The target is a bacterial DUF4286 family protein.

Target sequence: MKTPEQSNPIFVYEVNLTIEIPIFNQHKTWLIEHFHDMVTKNNFMELKLFFVKNTDPTNDEYLRYQKIVAQYYISDYKILQDYLEKQSKKMRSQVIEKLGYHYSVSRRVFELAETFKSTSKSSL

Starting minibinder sequence: PSDEFFEAYRQKHFPGLTDEKLAKLDMKEIVLEVEDGFQRINGGEQMPVAFTRDFTKFLVRLAKESRKERGLDQ

Backbone model:
Amino acid sequence: MKTPEQSNPIFVYEVNLTIEIPIFNQHKTWLIEHFHDMVTKNNFMELKLFFVKNTDPTNDEYLRYQKIVAQYYISDYKILQDYLEKQSKKMRSQVIEKLGYHYSVSRRVFELAETFKSTSKSSL
Amino acid sequence: PSDEFFEAYRQKHFPGLTDEKLAKLDMKEIVLEVEDGFQRINGGEQMPVAFTRDFTKFLVRLAKESRKERGLDQ
């Protein structure tokens, strides 16, 4: 057995989606279930799903597009490599089947470097 | 953007996506190729939705024309 003193770094597979709002509204429930399926099917640790908040009142794009960030937390880089090699095209094809080409997507991988937590939580 | 712009863009960034290859791909496969190419080009930044749509439509149209020219549209 491996020794417990070795820890694997945590990786984040981040998917950024920008979808035309009528299309997003039509398929929102399916999309959320798809994101959940990504976690359960591929042995990812968890998903953090964000709807991007518009902080620039002069930016019209938020009137036409919904921006979404899905961050999959992954405990071993091999798990991500296996997903990308064996499952990614299948899962991506499911999104294309629903959304056609009414969306844009980008993907990044992060290795978690540091986590800092507030120690002032007890402030009154 | 014009068809001439999209053709130059294809030649610069998608040189392996030739007329011959396009003739063998369906729409979902073309979208996958475009996504892979944009990922390679932009390293995690998104293309605008309108550009993605219009470039993909351009490639789908070329694929259809290429299939017809090669007698593959059955």
């Amino acid at each position: 057995m491996k020794t417990p003193e070795q820890s694997n770094p945590i990786f984040v597979y981040e998917v950024n989606l920008t979808i035309e709002i009528p299309i997003f509204n039509q398929h929102k429930t399916w999309l959320i279930e798809h994101f959940h399926d990504m976690v359960t099917k591929n042995n990812f640790m968890e998903l953090k799903l964000f709807f991007v908040k518009n902080t620039d009142p002069t930016n019209d794009e938020y009137l036409r597009y919904q921006k979404i960030v899905a961050q999959y937390y992954i405990s071993d880089y091999k798990i991500l490599q296996d997903y990308l090699e064996k499952q990614s095209k299948k899962m991506r094809s499911q999104v294309i089947e629903k959304l056609g080409y009414h969306y844009s997507v980008s993907r990044r991988v992060f290795e978690l470097a540091e986590t800092f937590k507030s120690t002032s939580k007890s402030s009154l | 953007p014009s068809d001439e712009f999209f053709e130059a863009y294809r030649q610069k960034h998608f040189p392996g996506l030739t007329d011959e290859k396009l003739a063998k791909l369906d729409m979902k496969e073309i979208v996958l190729e475009v996504e892979d190419g944009f990922q390679r080009i932009n390293g995690g930044e998104q293309m605008p939705v309108a550009f993605t749509r219009d470039f993909t439509k351009f490639l789908v149209r070329l694929a259809k024309e290429s299939r017809k020219e090669r007698g593959l549209d059955q």

All structures and binding changes described here are computed predictions, not laboratory measurements.

## Variant 1: L32D/D36E

In our computational screen, L32D/D36E is predicted to weaken binding greatly. Both positions lie on binder helix 3. Leu32 rests against target Arg92 and Ile96, while Asp32 stays beside Ile96 and forms salt bridges with target Lys89 and Arg92. Glu36 keeps the Arg92 bridge that Asp36 makes, but binder Glu35 loses its own. Added salt bridges may not repay the cost of placing a charge against nonpolar Ile96.

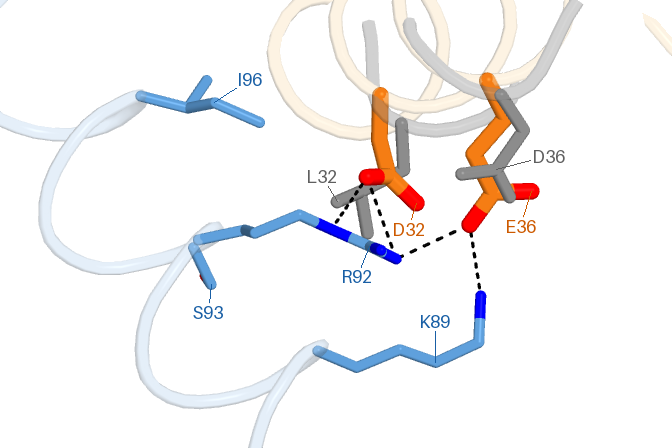
L32D/D36E beside target Lys89, Arg92 and Ile96, with old side chains gray, new ones orange and target residues blue. Throughout, dashed lines are the polar contacts of just the one model drawn; the text counts only contacts that most of the models share.

## Variant 2: D36P/V49E

Predicted affinity after D36P/V49E stands far below that of the working design, still the starting sequence. No reliable binding arrangement emerges, so we can only reason from the old contacts. Proline cannot replace the bridge from Asp36 to target Arg92 and may distort helix 3. On binder helix 4, glutamate puts a charge where Val49 nestles among target Thr18, Tyr65, Tyr103 and Ser104.

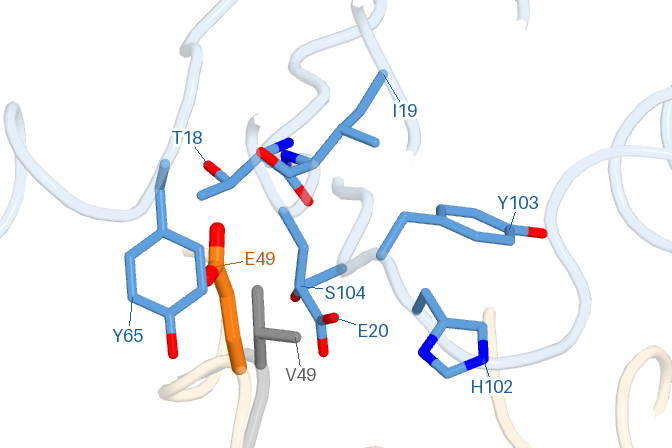
V49E laid onto the earlier design's pose, near target Thr18, Glu20, Tyr65 and Tyr103.

## Variant 3: E35V/Q46L

With E35V/Q46L, modelled binding comes out much weaker than for the working design. Glu35 bridges to target Arg92 and Arg107 and hydrogen-bonds to Tyr103; valine retains only the contact with Val105. Gln46, in a binder loop, hydrogen-bonds to target Thr18 and the backbone of Asn16 and Ser104. Leucine occupies that site without those bonds. Stripping polar groups from both places is the likely cost.

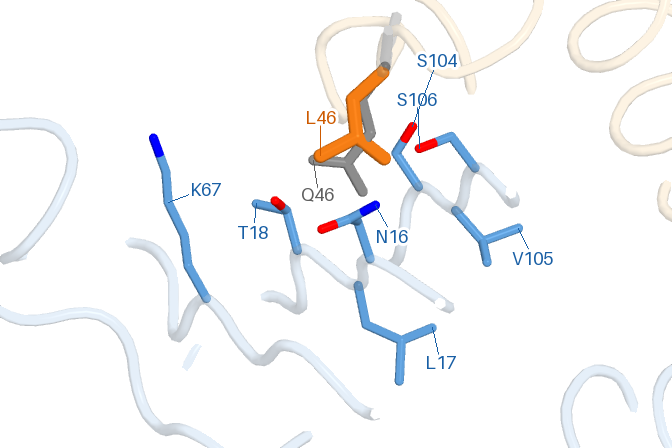
Q46L among target Asn16, Thr18, Ser104, Val105 and Ser106.

## Variant 4: Q46M/R53M

Note that Q46M/R53M is expected to leave the complex about as stable as before. Met46 lies along the target strands without glutamine's hydrogen bonds. On helix 4, Arg53 bridges to target Glu20 and touches Tyr101, whereas Met53 leans on Glu20, Tyr65 and His102. Binder Thr52 gains a hydrogen bond to target Ser104. The new contacts may offset the lost ones, but neither mutation is kept.

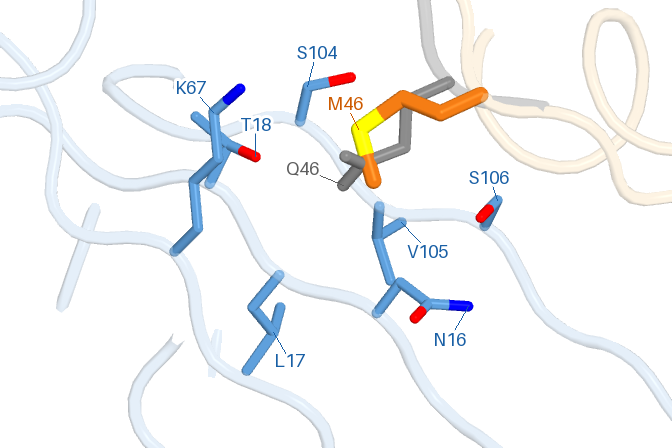
Q46M among target Asn16, Thr18, Ser104, Val105 and Ser106.

## Variant 5: A50P/V60L

A50P/V60L is predicted to strengthen binding. On helix 4, Val60 has no consistent partner, but the longer leucine reaches target Tyr101. Pro50, like alanine, only grazes target Tyr65, and binder Thr52 gains a hydrogen bond to target Ser104. Covering more of the tyrosine ring is a plausible benefit, although proline may also help by stiffening the backbone. Both mutations enter the working design.

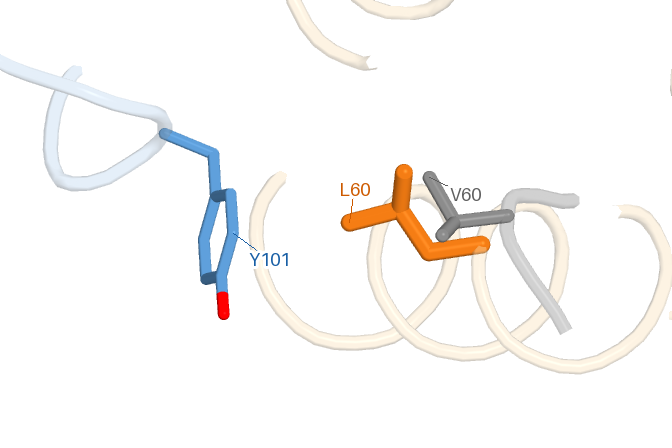
V60L beside target Tyr101.

## Variant 6: Q39V/Q46L

Computed affinity after Q39V/Q46L falls far below that of the working design, and the binder cannot be placed with confidence. Gln39, on helix 3, lies against target Arg107 and hydrogen-bonds to its backbone. Neither valine here nor leucine at 46 has a side chain that can hydrogen-bond, so the pair may loosen the grip on the target strands at neighboring points.

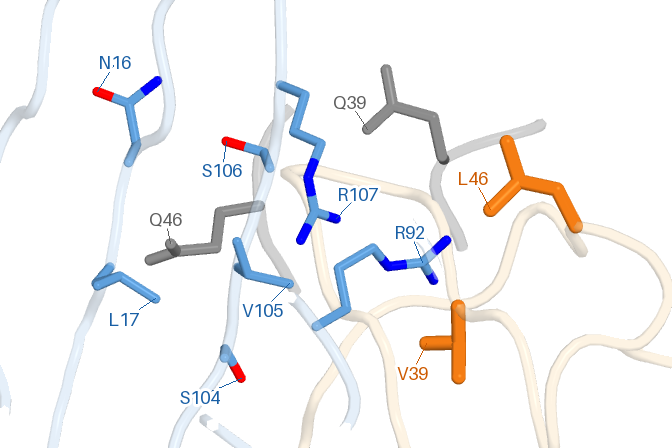
Q39V/Q46L laid onto the earlier design's pose, near target Asn16, Ser104, Ser106 and Arg107.

## Variant 7: L32Q/P48Y

With L32Q/P48Y, predicted binding comes out weaker than for the working design. Gln32 keeps leucine's contacts with target Arg92 and Ile96 and adds hydrogen bonding to Lys89 and Arg92. In the binder loop, Pro48 only brushes target Ser104, and Tyr48 does little more. The contacts do not explain the decline; a polar neighbor for Ile96 or a more flexible loop could contribute.

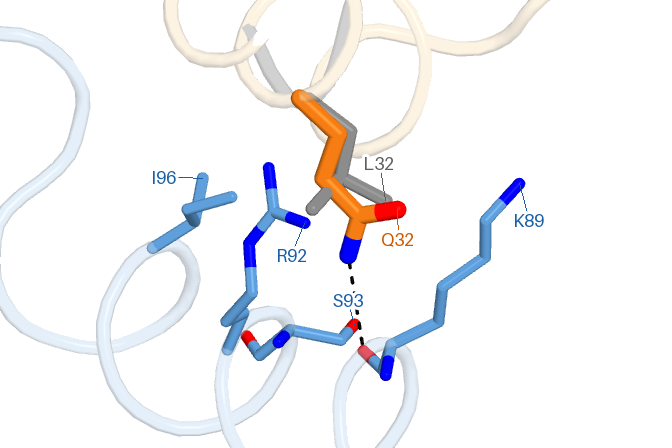
L32Q beside target Lys89, Arg92, Ser93 and Ile96.

## Variant 8: E35Q/Q39E

E35Q/Q39E is expected to strengthen the complex. The pair moves a negative charge one turn along helix 3. Gln35 gives up glutamate's salt bridges but hydrogen-bonds to target Arg92 and Tyr103 and still touches Val105. Glu39 trades glutamine's backbone bond for a salt bridge with target Arg107, which binder Asp36 now engages too. The charges appear better distributed across the arginines, and both mutations are carried forward.

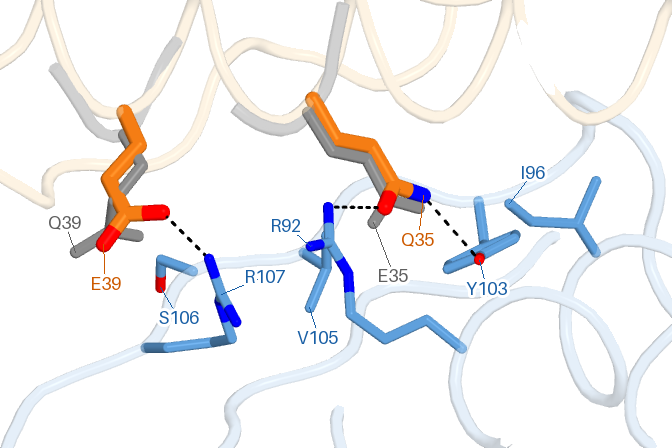
E35Q/Q39E facing target Arg92, Tyr103, Val105 and Arg107.

## Variant 9: Q35N/E39D

In the calculations, Q35N/E39D weakens binding. Each side chain keeps its functional group but becomes one carbon shorter. Asn35 still reaches target Tyr103 and Val105 but misses Arg92, while Asp39 preserves the bridge to Arg107. Farther away, binder Arg53 loses its bridge to target Glu20. Reach seems to matter, perhaps because shorter side chains shift how the binder sits.

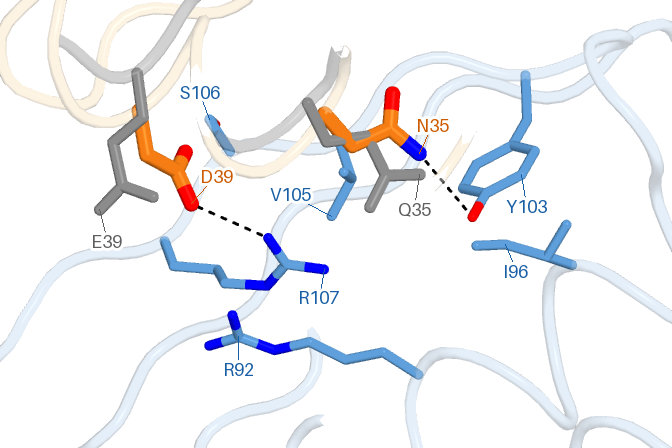
Q35N/E39D facing target Arg92, Tyr103, Val105 and Arg107.

## Variant 10: Q46H/P50K

Modelled affinity after Q46H/P50K stands below that of the working design. His46 contacts the target strands broadly, hydrogen-bonding to Thr18, Ser104 and Ser106, but lacks glutamine's bond to the Asn16 backbone. Pro50 now sits against target Tyr65, which lysine hardly reaches, and binder Thr52 loses its bond to target Ser104. A poorer fit of helix 4 may outweigh whatever histidine offers.

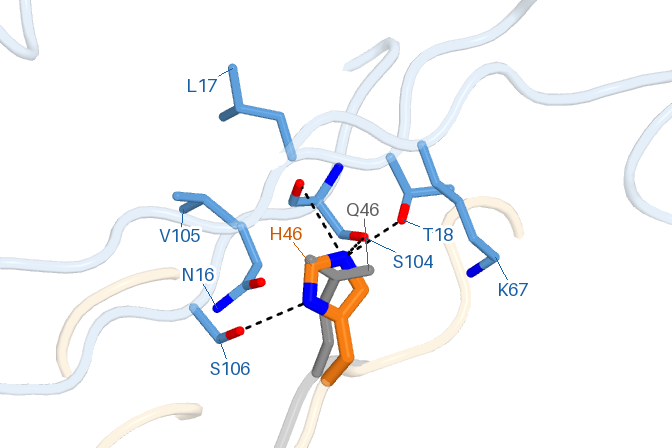
Q46H among target Asn16, Leu17, Thr18, Ser104 and Ser106.

## Variant 11: M27Q/Q35L

With M27Q/Q35L, computed binding comes out weaker than for the working design. Met27, on helix 3, covers target Ile96, but glutamine leaves it and only skims Tyr101. Leu35 fits against target Ile96, Tyr103 and Val105, yet cannot make glutamine's hydrogen bonds to Arg92 and Tyr103. Either exchange could be at fault, since each swaps polar and nonpolar character at an occupied site.

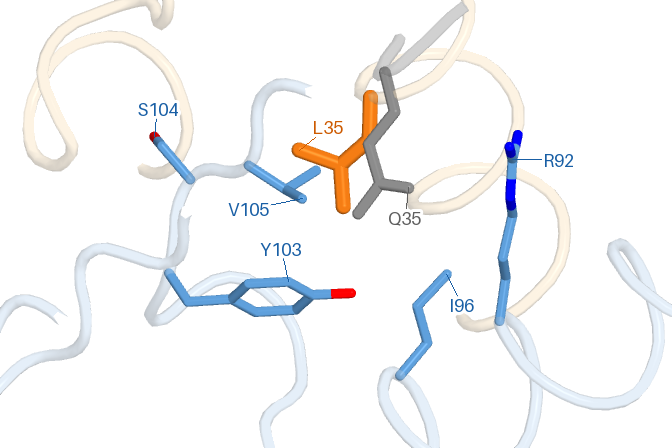
Q35L among target Arg92, Ile96, Tyr103 and Val105.

## Variant 12: L32D/Q35N

We expect L32D/Q35N to weaken the complex. Asp32 bridges to target Lys89 and remains beside Ile96, but lacks leucine's contact with Arg92. Asn35 again falls short of Arg92, and binder Met27 slips off Ile96. The result fits the earlier hints that position 32 dislikes a small charged group and position 35 benefits from length, without separating the two.

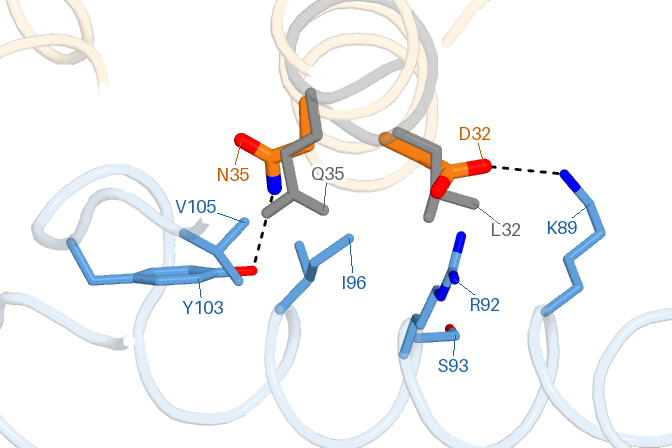
L32D/Q35N near target Lys89, Arg92, Ile96 and Tyr103.

## Variant 13: Q35E/Q46P

Q35E/Q46P is predicted to weaken binding sharply. Glu35 regains its bridges to target Arg92 and Arg107, but binder Asp36 and Glu39 both lose theirs to Arg107, suggesting competition among the acids. Pro46 touches only target Ser106, abandoning glutamine's hydrogen bonds and most of its surface contact. Proline may also bend the loop away from a suitable shape.

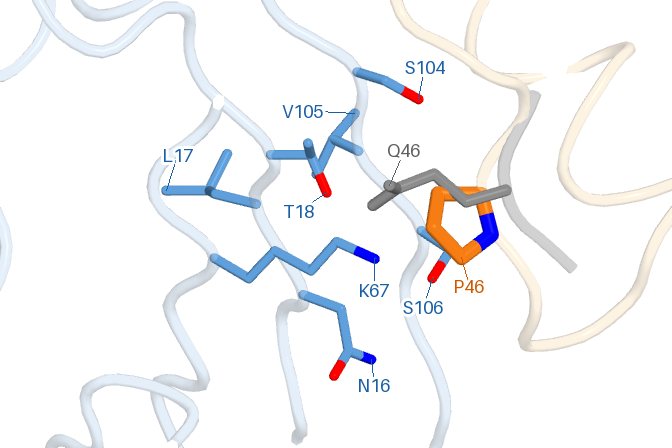
Q46P near target Asn16, Thr18, Ser104 and Ser106.

## Variant 14: K24R/I41V

Predicted affinity after K24R/I41V stands roughly level with that of the working design. Neither position 24, on helix 2, nor position 41, on helix 3, holds a lasting target contact before or after these conservative changes. Binder Asp36 loses its bridge to target Arg107, so that bridge alone seems dispensable. The working design stays as it is.

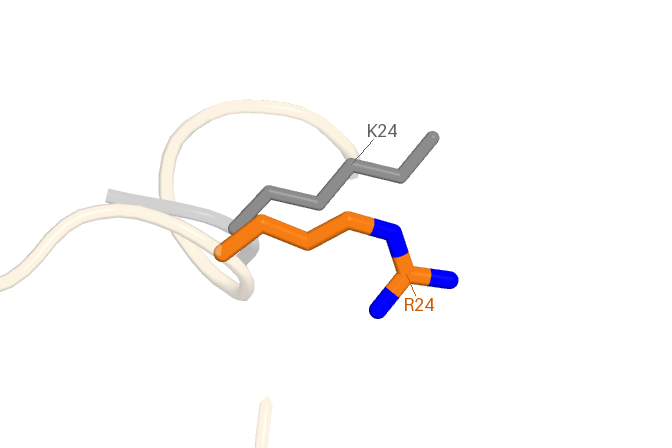
K24R, with no target residue close enough to be drawn.

## Variant 15: Q46L/R53M

With Q46L/R53M, modelled binding comes out far weaker than for the working design. Leu46 touches only target Asn16, and binder Met47 loses its backbone bond to target Ser104. Met53 finds nearby aromatic residues but cannot bridge to target Glu20. Variant 4 tolerates R53M, though with Met46 and an earlier sequence, so the cause may be this particular combination letting the loop peel away.

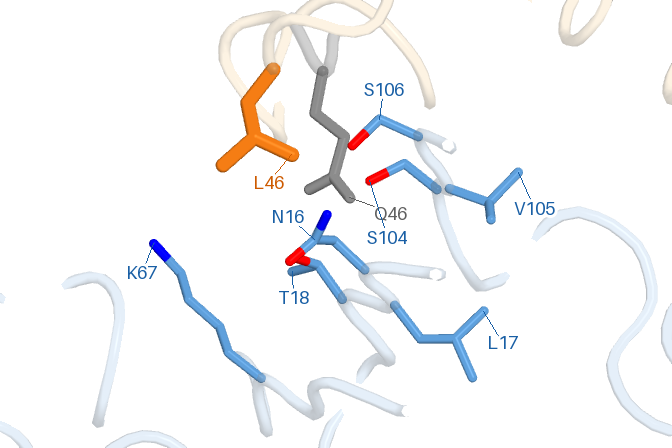
Q46L near target Asn16, Thr18, Ser104 and Val105.

## Variant 16: Q35E/R53F

Q35E/R53F is expected to weaken the complex. Glu35 again bridges to both target arginines, 92 and 107, while binder Asp36 lets go of Arg107. Phe53 rests against target Tyr101 and His102 without arginine's bridge to Glu20, and binder Val49 loses touch with target Glu20 and Tyr103. Crowded acids on helix 3 and a looser helix 4 are both possible causes.

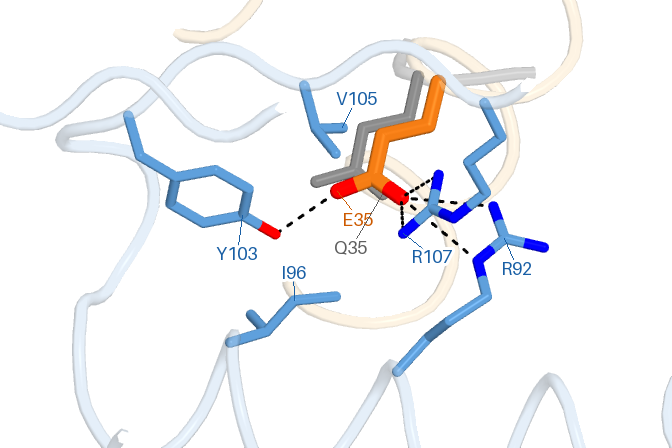
Q35E facing target Arg92, Tyr103, Val105 and Arg107.

## Variant 17: E39V/Q46Y

In our screen, E39V/Q46Y is predicted to weaken binding severely, and no dependable complex is obtained. Valine cannot supply the bridge from Glu39 to target Arg107, and tyrosine may be too bulky for the site of Gln46 on the target strands. As in variant 6, valine at 39 together with a change at 46 leaves the binder's placement uncertain.

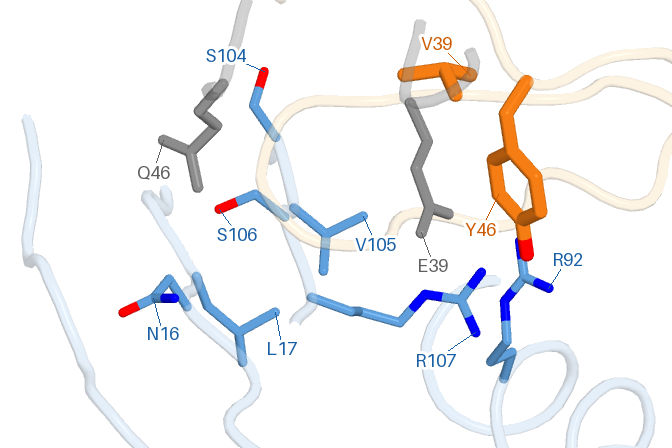
E39V/Q46Y laid onto the earlier design's pose, near target Asn16, Ser104, Ser106 and Arg107.

## Variant 18: L32Y/D36E

Computed affinity after L32Y/D36E is about level with that of the working design, which is retained. Tyr32 still covers target Ile96 and meets Lys89 instead of Arg92. Glu36 keeps the bridge to target Arg92 but not Arg107, and binder Gln35 shifts its hydrogen bonding to the backbone of target Tyr103. Tolerance of D36E here points toward L32D as the problem in variant 1, although the surrounding sequence differs.

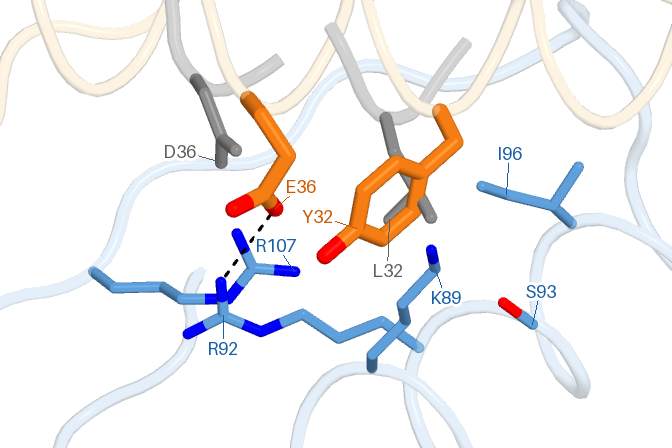
L32Y/D36E near target Lys89, Arg92, Ile96 and Arg107.

## Variant 19: Q46L/T56V

With Q46L/T56V, predicted binding comes out about equal to that of the working design, and the pair is not adopted. Leu46 loses glutamine's hydrogen bonds but stays against target Ser104, Val105 and Ser106, while binder Gly44 regains a backbone bond to Ser106. On helix 4, Val56 contacts target Tyr101 as threonine does. The Gln46 bonds therefore appear replaceable in some settings, perhaps when the neighboring polar anchors remain.

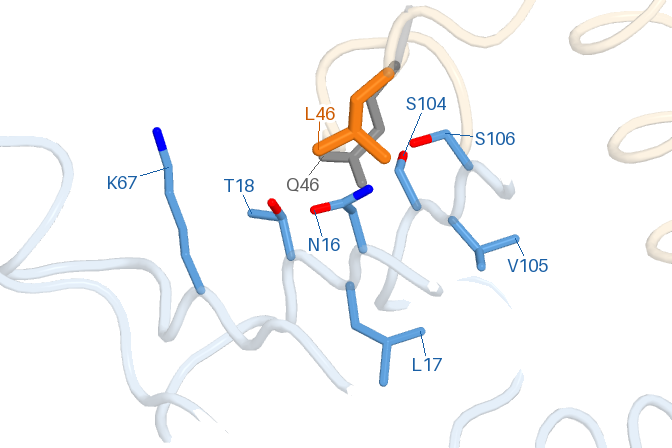
Q46L among target Asn16, Thr18, Ser104, Val105 and Ser106.

## What the predictions favor

The best design is variant 8, which carries E35Q/Q39E/A50P/V60L and is predicted to bind far better than the starting sequence, with a confidently modelled interface.

Final sequence: PSDEFFEAYRQKHFPGLTDEKLAKLDMKEIVLEVQDGFERINGGEQMPVPFTRDFTKFLLRLAKESRKERGLDQ

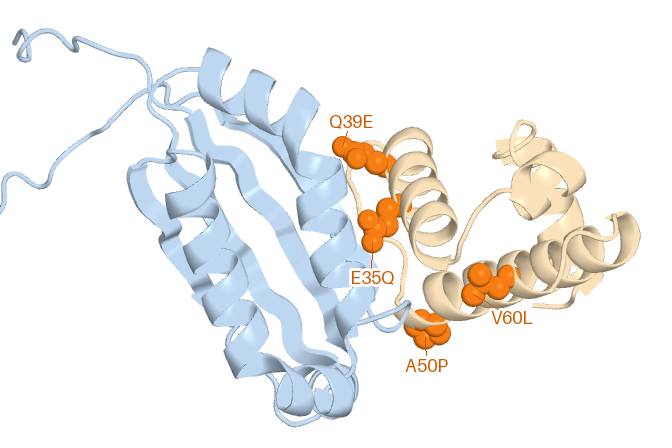
The final complex, with the target pale blue, the binder pale orange and side chains that differ from the start as orange spheres.

On binder helix 3, the predictions favor largely nonpolar cover for target Ile96 from Met27, Val31 and Leu32. Tyrosine is tolerated at 32, whereas variants with aspartate or glutamine there fare worse. Target Arg92 and Arg107 are best served by a long, neutral hydrogen-bonding residue at 35 and acids at 36 and 39.

In the binder loop, Gln46 is the safest choice for the target strands, supported by the backbone bond from Met47 to target Ser104. Methionine or leucine can stand in, depending on the accompanying mutation. On helix 4, the models favor compact nonpolar Val49 and Pro50 near target Tyr65, Arg53 opposite target Glu20, and Thr56, Lys57 and Leu60 around target Tyr101.

Because the mutations come in pairs, the warnings are tentative. The predictions discourage shortening position 35, adding an acid there alongside those at 36 and 39, putting valine at 39 or a charge at 49, placing proline at 36 or 46, and removing the hydrogen-bonding side chains at 46 and at 35 or 39 together.